Nanobody edits at an interface with interleukin-15

Target, interleukin-15 from Bubalus bubalis: NWQYVINDLKTIEHLIQSIHMDATLYTEGDAHPNCKVTAMQCFLLELRVILHESKNAAIYEIIENLTMLANSNLSSIENKTELGCKECEELEEKSIKEFLKSFVHIVKMFINTS

Starting nanobody, numbered sequentially along the chain: EVQLVESGGGLVQPGGSLRLSCAASGFTSSIYFMGWFRQAPGQEREFVALINVRGDLTDYEDSAKGRFTISRDNAKNTVYLQMNSLKPEDTGVYFCAAITRDGATGSSQLYWGQGTQVTVSS

Predicted complex (target, then binder):
């Protein structure tokens, strides 16, 4: 259920308010529907930067749980290779706050499939 | 049904101390972190301190380190924040927070108390 991923992301947003991170994160700001799985995978990979930089036990636990939930939801989608999508390191780098907002947006794209 | 009840706020002079308490009740999901956030007027809520259910992992925001101590009483499902060396910058509404994990889904959920006012002013 993708809504549970939203819940974890919102909790992380609250936890990071007082954490100063100089790191910027590869962020898909406007994913095409044909690249939504690729974008999701890029977001999940980039979460490791937050995990490494924060050194916060609650953030660590929630990121681990979020990753498990997202991978479970992705595995219920037919494995379909997406062609013509950017590599993760070709994406714009954005602040952690902007990254998390974009992450929520991509998850909502999965919730709103027609 | 779910309640987080804060107490211990008040007016104190710079350099003073306060001890906040938060009692949790009505939770059906496991609480795996409890702690405190604060909100100054016109600002977003900022993380202050968290403690895990076992009491052996604590996290503090940078300005709280060395001045604040979070602790918990497992028997009472209550968390405490001892605030020493208070500064005017610590002024705000302090909200108790609980982070749960749903055993069936694995999802986390963040719950808030109503807040207790802390004012540090000469």
């Amino acid at each position: 259920n993708w809504q549970y991923v939203i819940n974890d992301l919102k909790t992380i947003e609250h936890l990071i308010q007082s954490i100063h991170m100089d790191a910027t994160l590869y962020t898909e700001g406007d994913a095409h529907p044909n690249c939504k799985v690729t974008a999701m995978q890029c977001f999940l990979l980039e979460l490791r930067v937050i995990l490494h930089e924060s050194k916060n036990a609650a953030i660590y636990e929630i990121i681990e749980n979020l990753t498990m939930l997202a991978n479970s939801n992705l595995s219920s989608i037919e494995n379909k290779t997406e062609l013509g999508c950017k590599e993760c390191e070709e994406l714009e780098e954005k602040s952690i706050k902007e990254f998390l907002k974009s992450f929520v947006h991509i998850v909502k794209m999965f919730i709103n499939t027609s | 049904e779910v309640q987080l009840v804060e107490s211990g706020g008040g007016l104190v002079q710079p350099g003073g101390s306060l001890r906040l308490s938060c009692a949790a009740s009505g939770f059906t999901s496991s609480i795996y972190f409890m702690g405190w956030f604060r909100q100054a007027p016109g600002q977003e809520r900022e993380f202050v301190a968290l403690i895990n259910v076992r009491g052996d992992l604590t996290d503090y925001e940078d300005s709280a380190k060395g001045r604040f101590t979070i602790s918990r009483d497992n028997a009472k499902n209550t968390v405490y924040l001892q605030m020493n060396s208070l500064k005017p910058e610590d002024t705000g509404v302090y909200f108790c927070a609980a982070i749960t994990r749903d055993g069936a889904t694995g999802s986390s959920q963040l719950y808030w108390g109503q807040g207790t006012q802390v004012t540090v002013s000469s």

All structures and outcomes here were computed predictions, not experimental measurements.

1. Three binder edits fell in CDR3: R to F at position 101, T to M at position 105 and S to I at position 107. R101 had formed a salt bridge with target E61, while T105 and S107 lay against target Y4. The set was predicted to weaken binding and was dropped. No reliable bound arrangement emerged. Losing the charge pair was a plausible cause, though it was not tested alone.

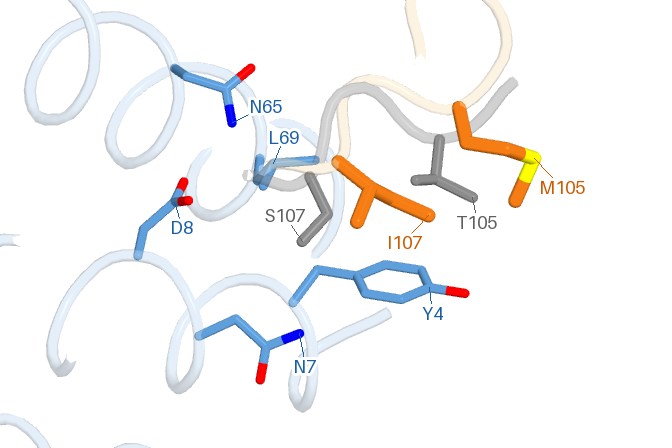
S to I at position 107 and T to M at position 105, with old side chains gray, new ones orange, and target Y4, N7, D8, N65 and L69 blue. In every panel, a dashed line is a polar contact in that particular model; the text follows the consensus of the predictions, so the two can differ.

2. T to M at position 105 came alone, replacing a contact partner of target Y4. Predicted binding stayed about the same, so the starting design stood. M105 touched target M68 instead, perhaps trading one contact for another of similar worth.

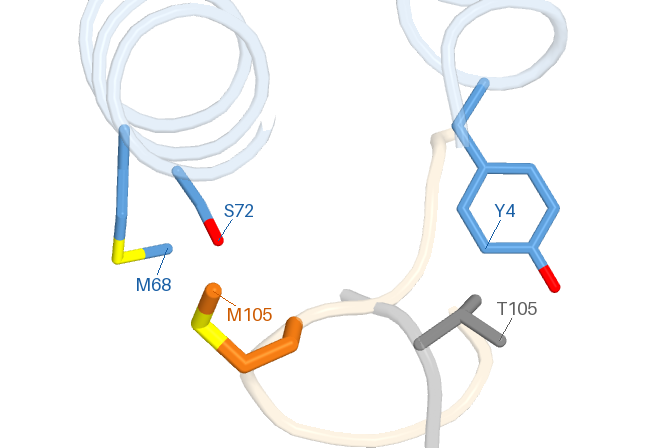
T to M at position 105, with target Y4, M68 and S72.

3. T to S at position 105 removed a methyl group from the same residue beside target Y4. This was predicted to leave binding essentially unchanged and was not kept. S105 still lay against Y4, suggesting that the methyl was dispensable.

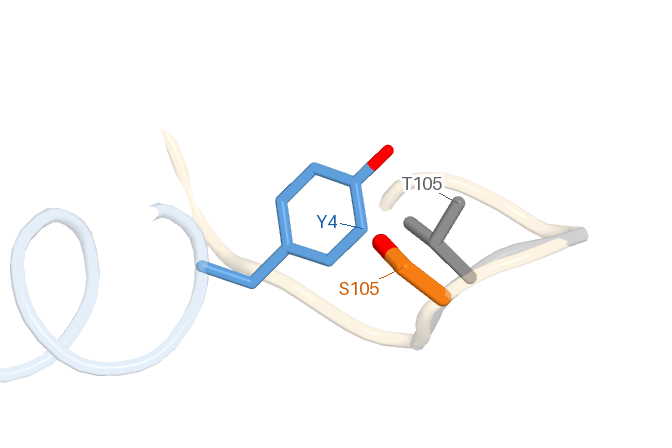
T to S at position 105, with target Y4.

4. N to R at position 52 and L to D at position 57, both in CDR2, came with G to P at position 103 in CDR3. Only L57 had steadily touched the target, at A57. Together they were predicted to strengthen binding, and all were carried forward. R52 formed a salt bridge with target E61, D57 stayed against target A57, and P103 made no lasting contact. Elsewhere, binder E44 paired with target K97, and binder S108 met target T11. The new charge pairs probably helped, and proline may have stiffened the loop, but no edit was isolated.

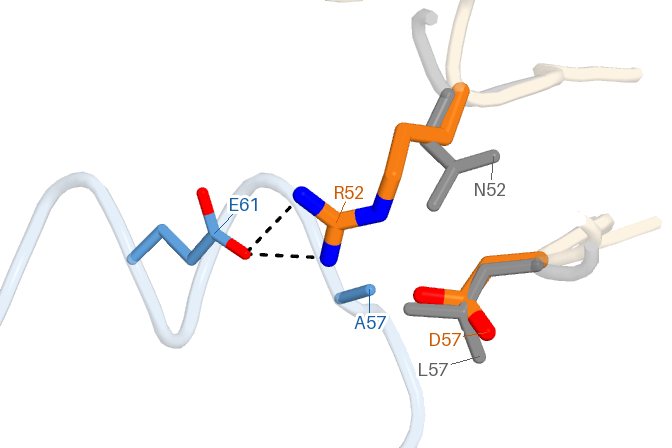
L to D at position 57 and N to R at position 52, with target A57 and E61.

5. L to I at position 110 altered a CDR3 residue resting on target H14. The edit was predicted to strengthen binding and joined the best design so far. I110 touched the same histidine, so the contacts did not explain the gain. Branching nearer the backbone may have improved the fit.

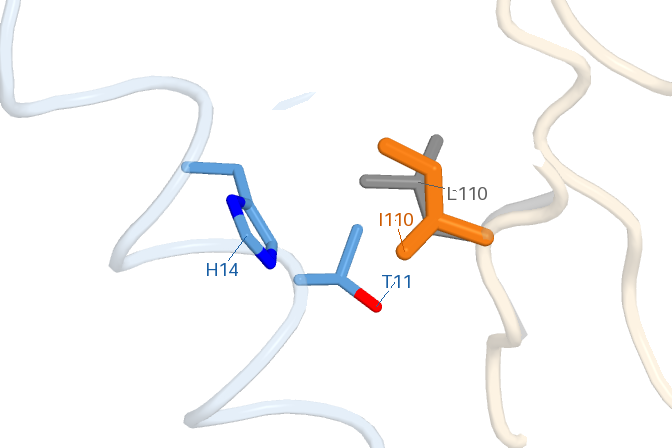
L to I at position 110, with target T11 and H14.

6. S to H at position 107 replaced a serine that touched target Y4 and hydrogen-bonded to its backbone. With little change in predicted binding, serine stayed. H107 touched target Y4 and N7 and hydrogen-bonded to N7 instead, while binder T105 lost its backbone bond to target N65. Gains and losses may have cancelled.

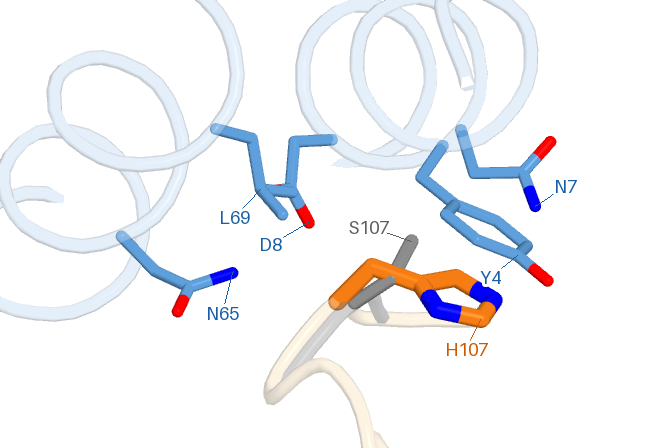
S to H at position 107, with target Y4, N7, D8, N65 and L69.

7. This trial combined R to N at position 52, T to S at position 105 and I to L at position 110. On the target, R52 had paired with E61, T105 had engaged Y4 and N65, and I110 had touched H14. The combination was predicted to weaken binding and was discarded. N52 made no lasting contact, S105 kept Y4 but lacked the bond to N65, and L110 still met H14. Losing the salt bridge and undoing trial 5 were the likeliest causes.

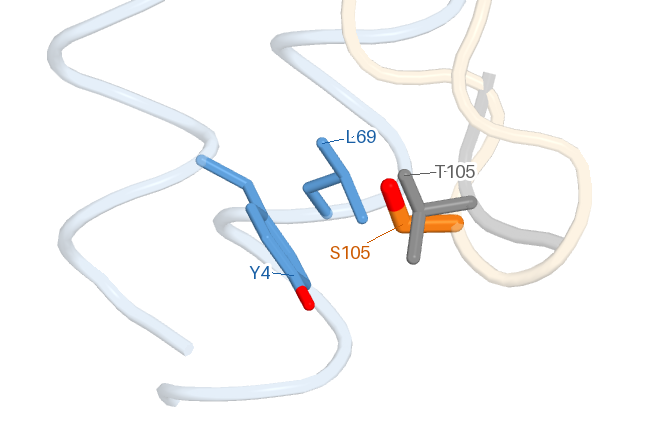
T to S at position 105, with target Y4 and L69.

8. The edits were D to Y at position 59, T to F at position 105 and G to Q at position 106. D59 had hydrogen-bonded to target N56, T105 had touched target Y4, and the backbones of T105 and G106 had bonded to target N65. Weaker binding was predicted, and none was retained. Y59 lay against target N56 and A57 without the hydrogen bond, F105 added target L69, and both bonds to N65 survived. However, binder F33, F47 and I99 lost interactions with target A57, S18 and L15, respectively. The extra bulk may have shifted the binder.

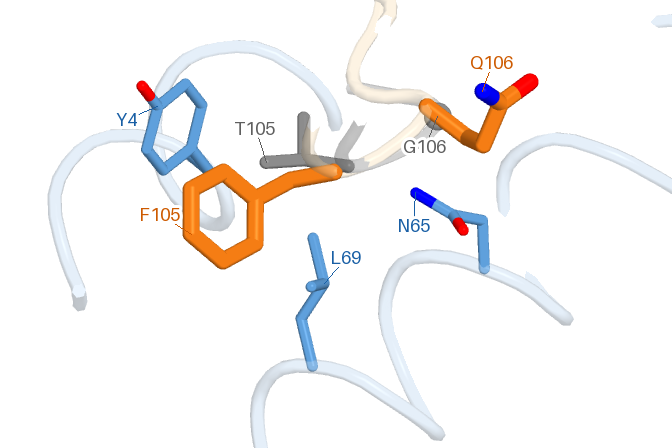
T to F at position 105 and G to Q at position 106, with target Y4, N65 and L69.

9. Q to S at position 109 shortened a CDR3 side chain that only grazed target T11. It was predicted neither to strengthen nor to weaken binding appreciably, and glutamine remained. S109 merely brushed target N7 and T11, consistent with a peripheral role.

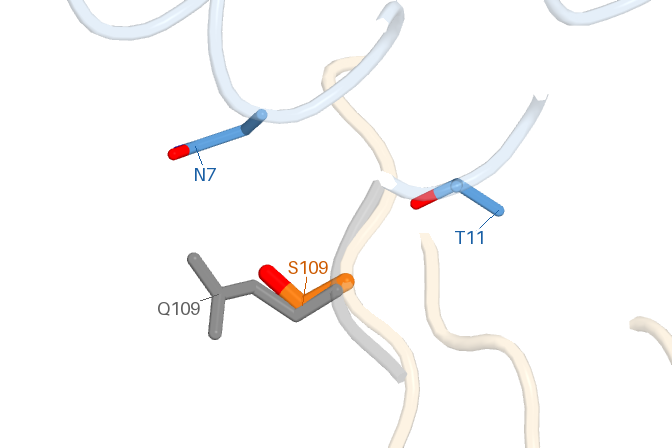
Q to S at position 109, with target N7 and T11.

10. I to N at position 99 changed a CDR3 residue nestled against target T11 and L15. This single edit was predicted to weaken binding greatly and was rejected. The complex could not be modelled with confidence. A polar amide probably suited this spot poorly, since burying it against leucine would cost hydrogen bonds to water without replacing them.

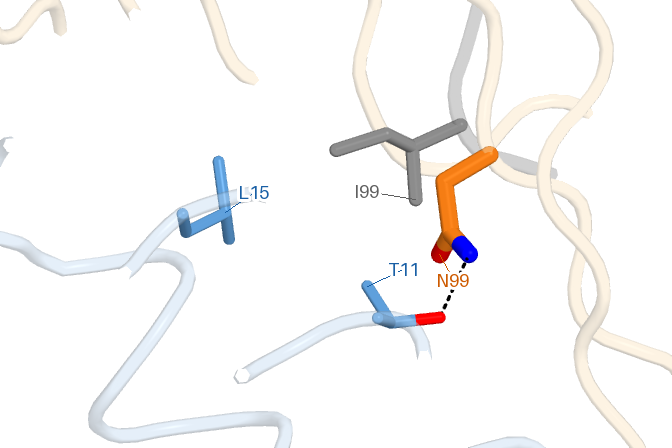
I to N at position 99, with target T11 and L15.

11. D to L at position 57 accompanied A to V at position 104 and I to L at position 110. D57 had grazed target A57, A104 in CDR3 had no regular partner, and I110 had touched target H14. The trio was predicted to weaken binding, leaving the best design so far in place. L57 rested on A57 and L110 on H14, but binder E44 lost its salt bridge to target K97. Reversing trial 5 probably contributed.

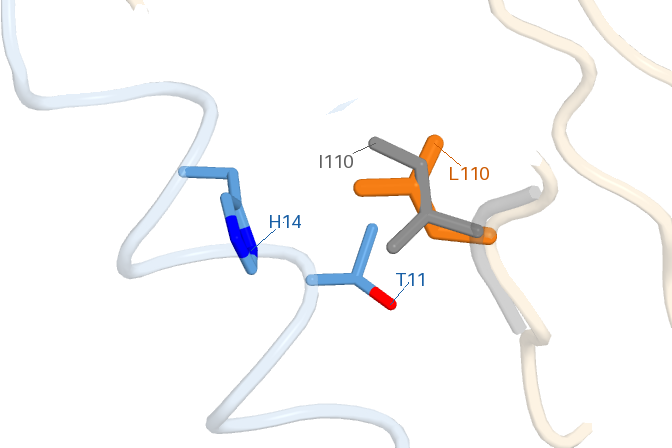
I to L at position 110, with target T11 and H14.

12. T to S at position 105 was tried alone again, where threonine now touched target Y4 and bonded through its backbone to target N65. It was predicted to strengthen binding slightly and was adopted. S105 preserved both interactions, leaving the small gain unexplained. Given the neutral result in trial 3, any benefit may have depended on the intervening edits.

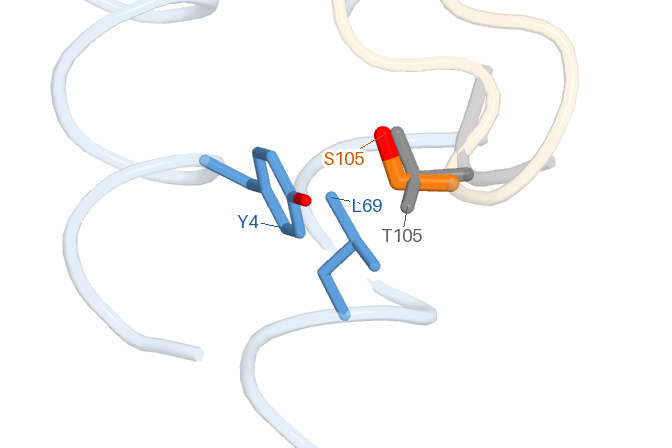
T to S at position 105, with target Y4 and L69.

13. Each CDR received an edit: F to M at position 33, L to W at position 50 and S to Y at position 107. On the target, F33 had covered A57 and A58, L50 had skimmed L15, N56 and A58, and S107 had touched and hydrogen-bonded to Y4. A large weakening of binding was predicted, and the set was dropped. M33 kept the same partners, W50 pressed on L15 and A58 and bonded to N56, and Y107 touched Y4 and bonded to target N7. Meanwhile, binder D59 lost its hold on target N56, and binder I99 lost target T11. The large rings may have displaced interactions worth more than those they added.

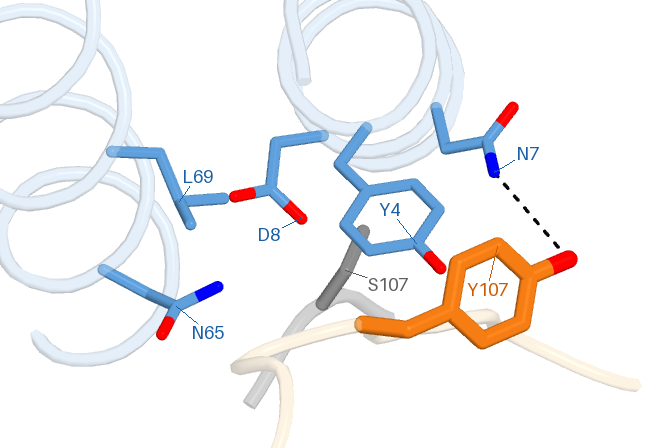
S to Y at position 107, with target Y4, N7, D8, N65 and L69.

14. D to I at position 57 came with P to G at position 103 and A to V at position 104. D57 had brushed target A57, and the other two had no steady partner. These edits were predicted to weaken binding and were not kept. The new residues were just as remote from the target, while binder D59 lost its bond to target N56 and binder I99 lost target L15. Glycine may have loosened CDR3, though the other edits could also have been responsible.

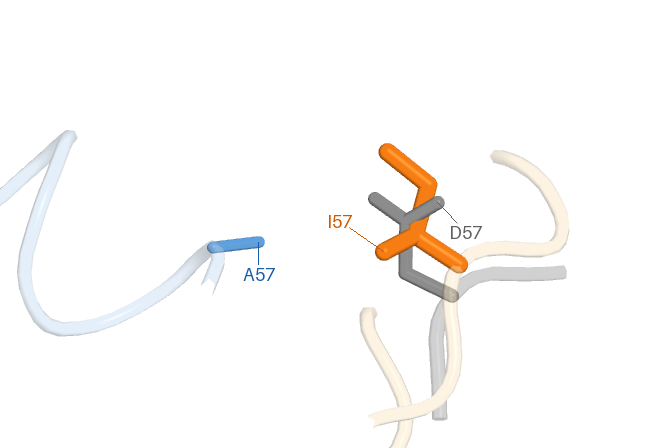
D to I at position 57, with target A57.

15. T to I at position 28 and Y to F at position 32, in CDR1, joined R to N at position 54 in CDR2. Y32 had lightly touched target E61, and the others had no lasting contact. Binding was predicted to strengthen, so all three were carried forward. F32 settled against target I62, I28 and N54 had no steady partner, and binder D59 lost its hydrogen bond to target N56. Removing the hydroxyl may have suited the ring to nonpolar I62, but the credit could not be divided.

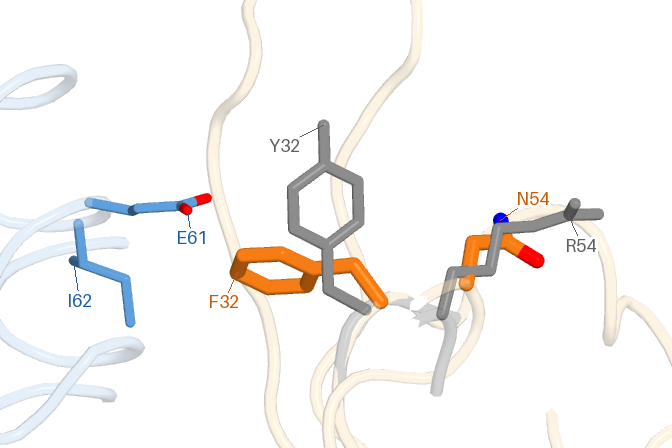
Y to F at position 32 and R to N at position 54, with target E61 and I62.

16. The edits were D to I at position 57, A to V at position 104 and Q to S at position 109. D57 and Q109 had grazed target A57 and T11, respectively, while A104 had no regular contact. The set was predicted to weaken binding and was discarded. I57 sat against A57, V104 stayed unengaged and S109 brushed T11. Hydrogen bonds from binder R101 to target E61 and from binder S105 to target N65 disappeared, suggesting a shift in CDR3. As in trials 11 and 14, a nonpolar residue at 57 came with V104, so their effects could not be separated.

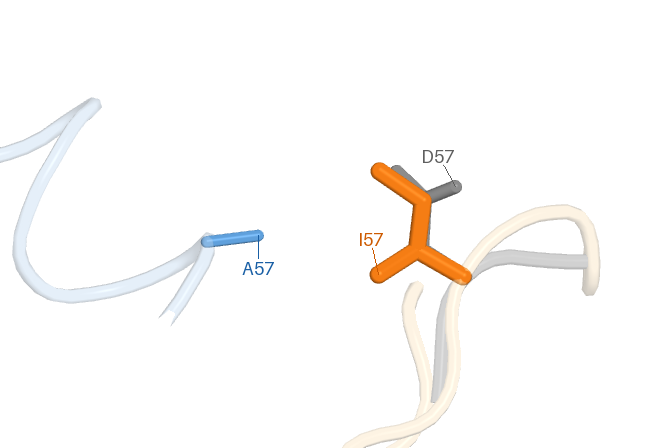
D to I at position 57, with target A57.

The best design overall came from trial 15: EVQLVESGGGLVQPGGSLRLSCAASGFISSIFFMGWFRQAPGQEREFVALIRVNGDDTDYEDSAKGRFTISRDNAKNTVYLQMNSLKPEDTGVYFCAAITRDPASGSSQIYWGQGTQVTVSS

It carried I28, F32, R52, N54, D57, P103, S105 and I110. Together these were predicted to strengthen binding greatly over the start, although confidence in the modelled interface was only moderate.

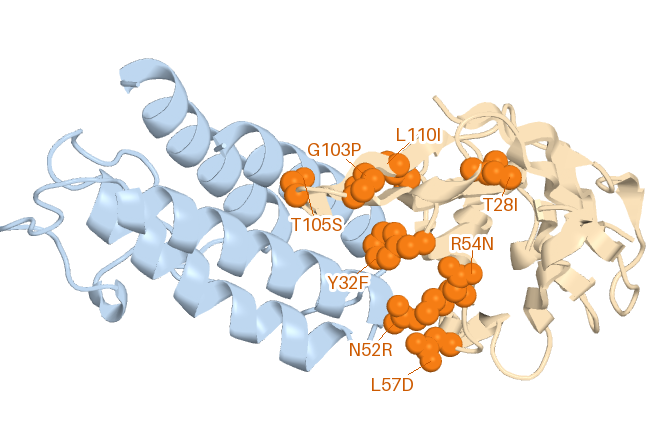
The whole final complex, with the target pale blue, the binder pale orange and side chains that differ from the start as orange spheres.

The predictions favored a binder with nonpolar side chains against the target's helices: I99 on L15, I110 and W112 on H14, F33 on A57 and A58, and F32 on I62. Single edits supported the two isoleucines most directly. The favored design also matched charges, with binder R52 and R101 facing target E61 and binder E44 facing target K97. Small residues at binder positions 105 to 108 supplied hydrogen bonds to target Y4, D8, T11 and N65, and no trial that enlarged 105, 106 or 107 brought a gain. The clearest thing to avoid was polar asparagine at 99. Less certainly, because the edits came in groups, the predictions disfavored removing either arginine facing E61, crowding the interface with large rings, and combining a nonpolar residue at 57 with valine at 104.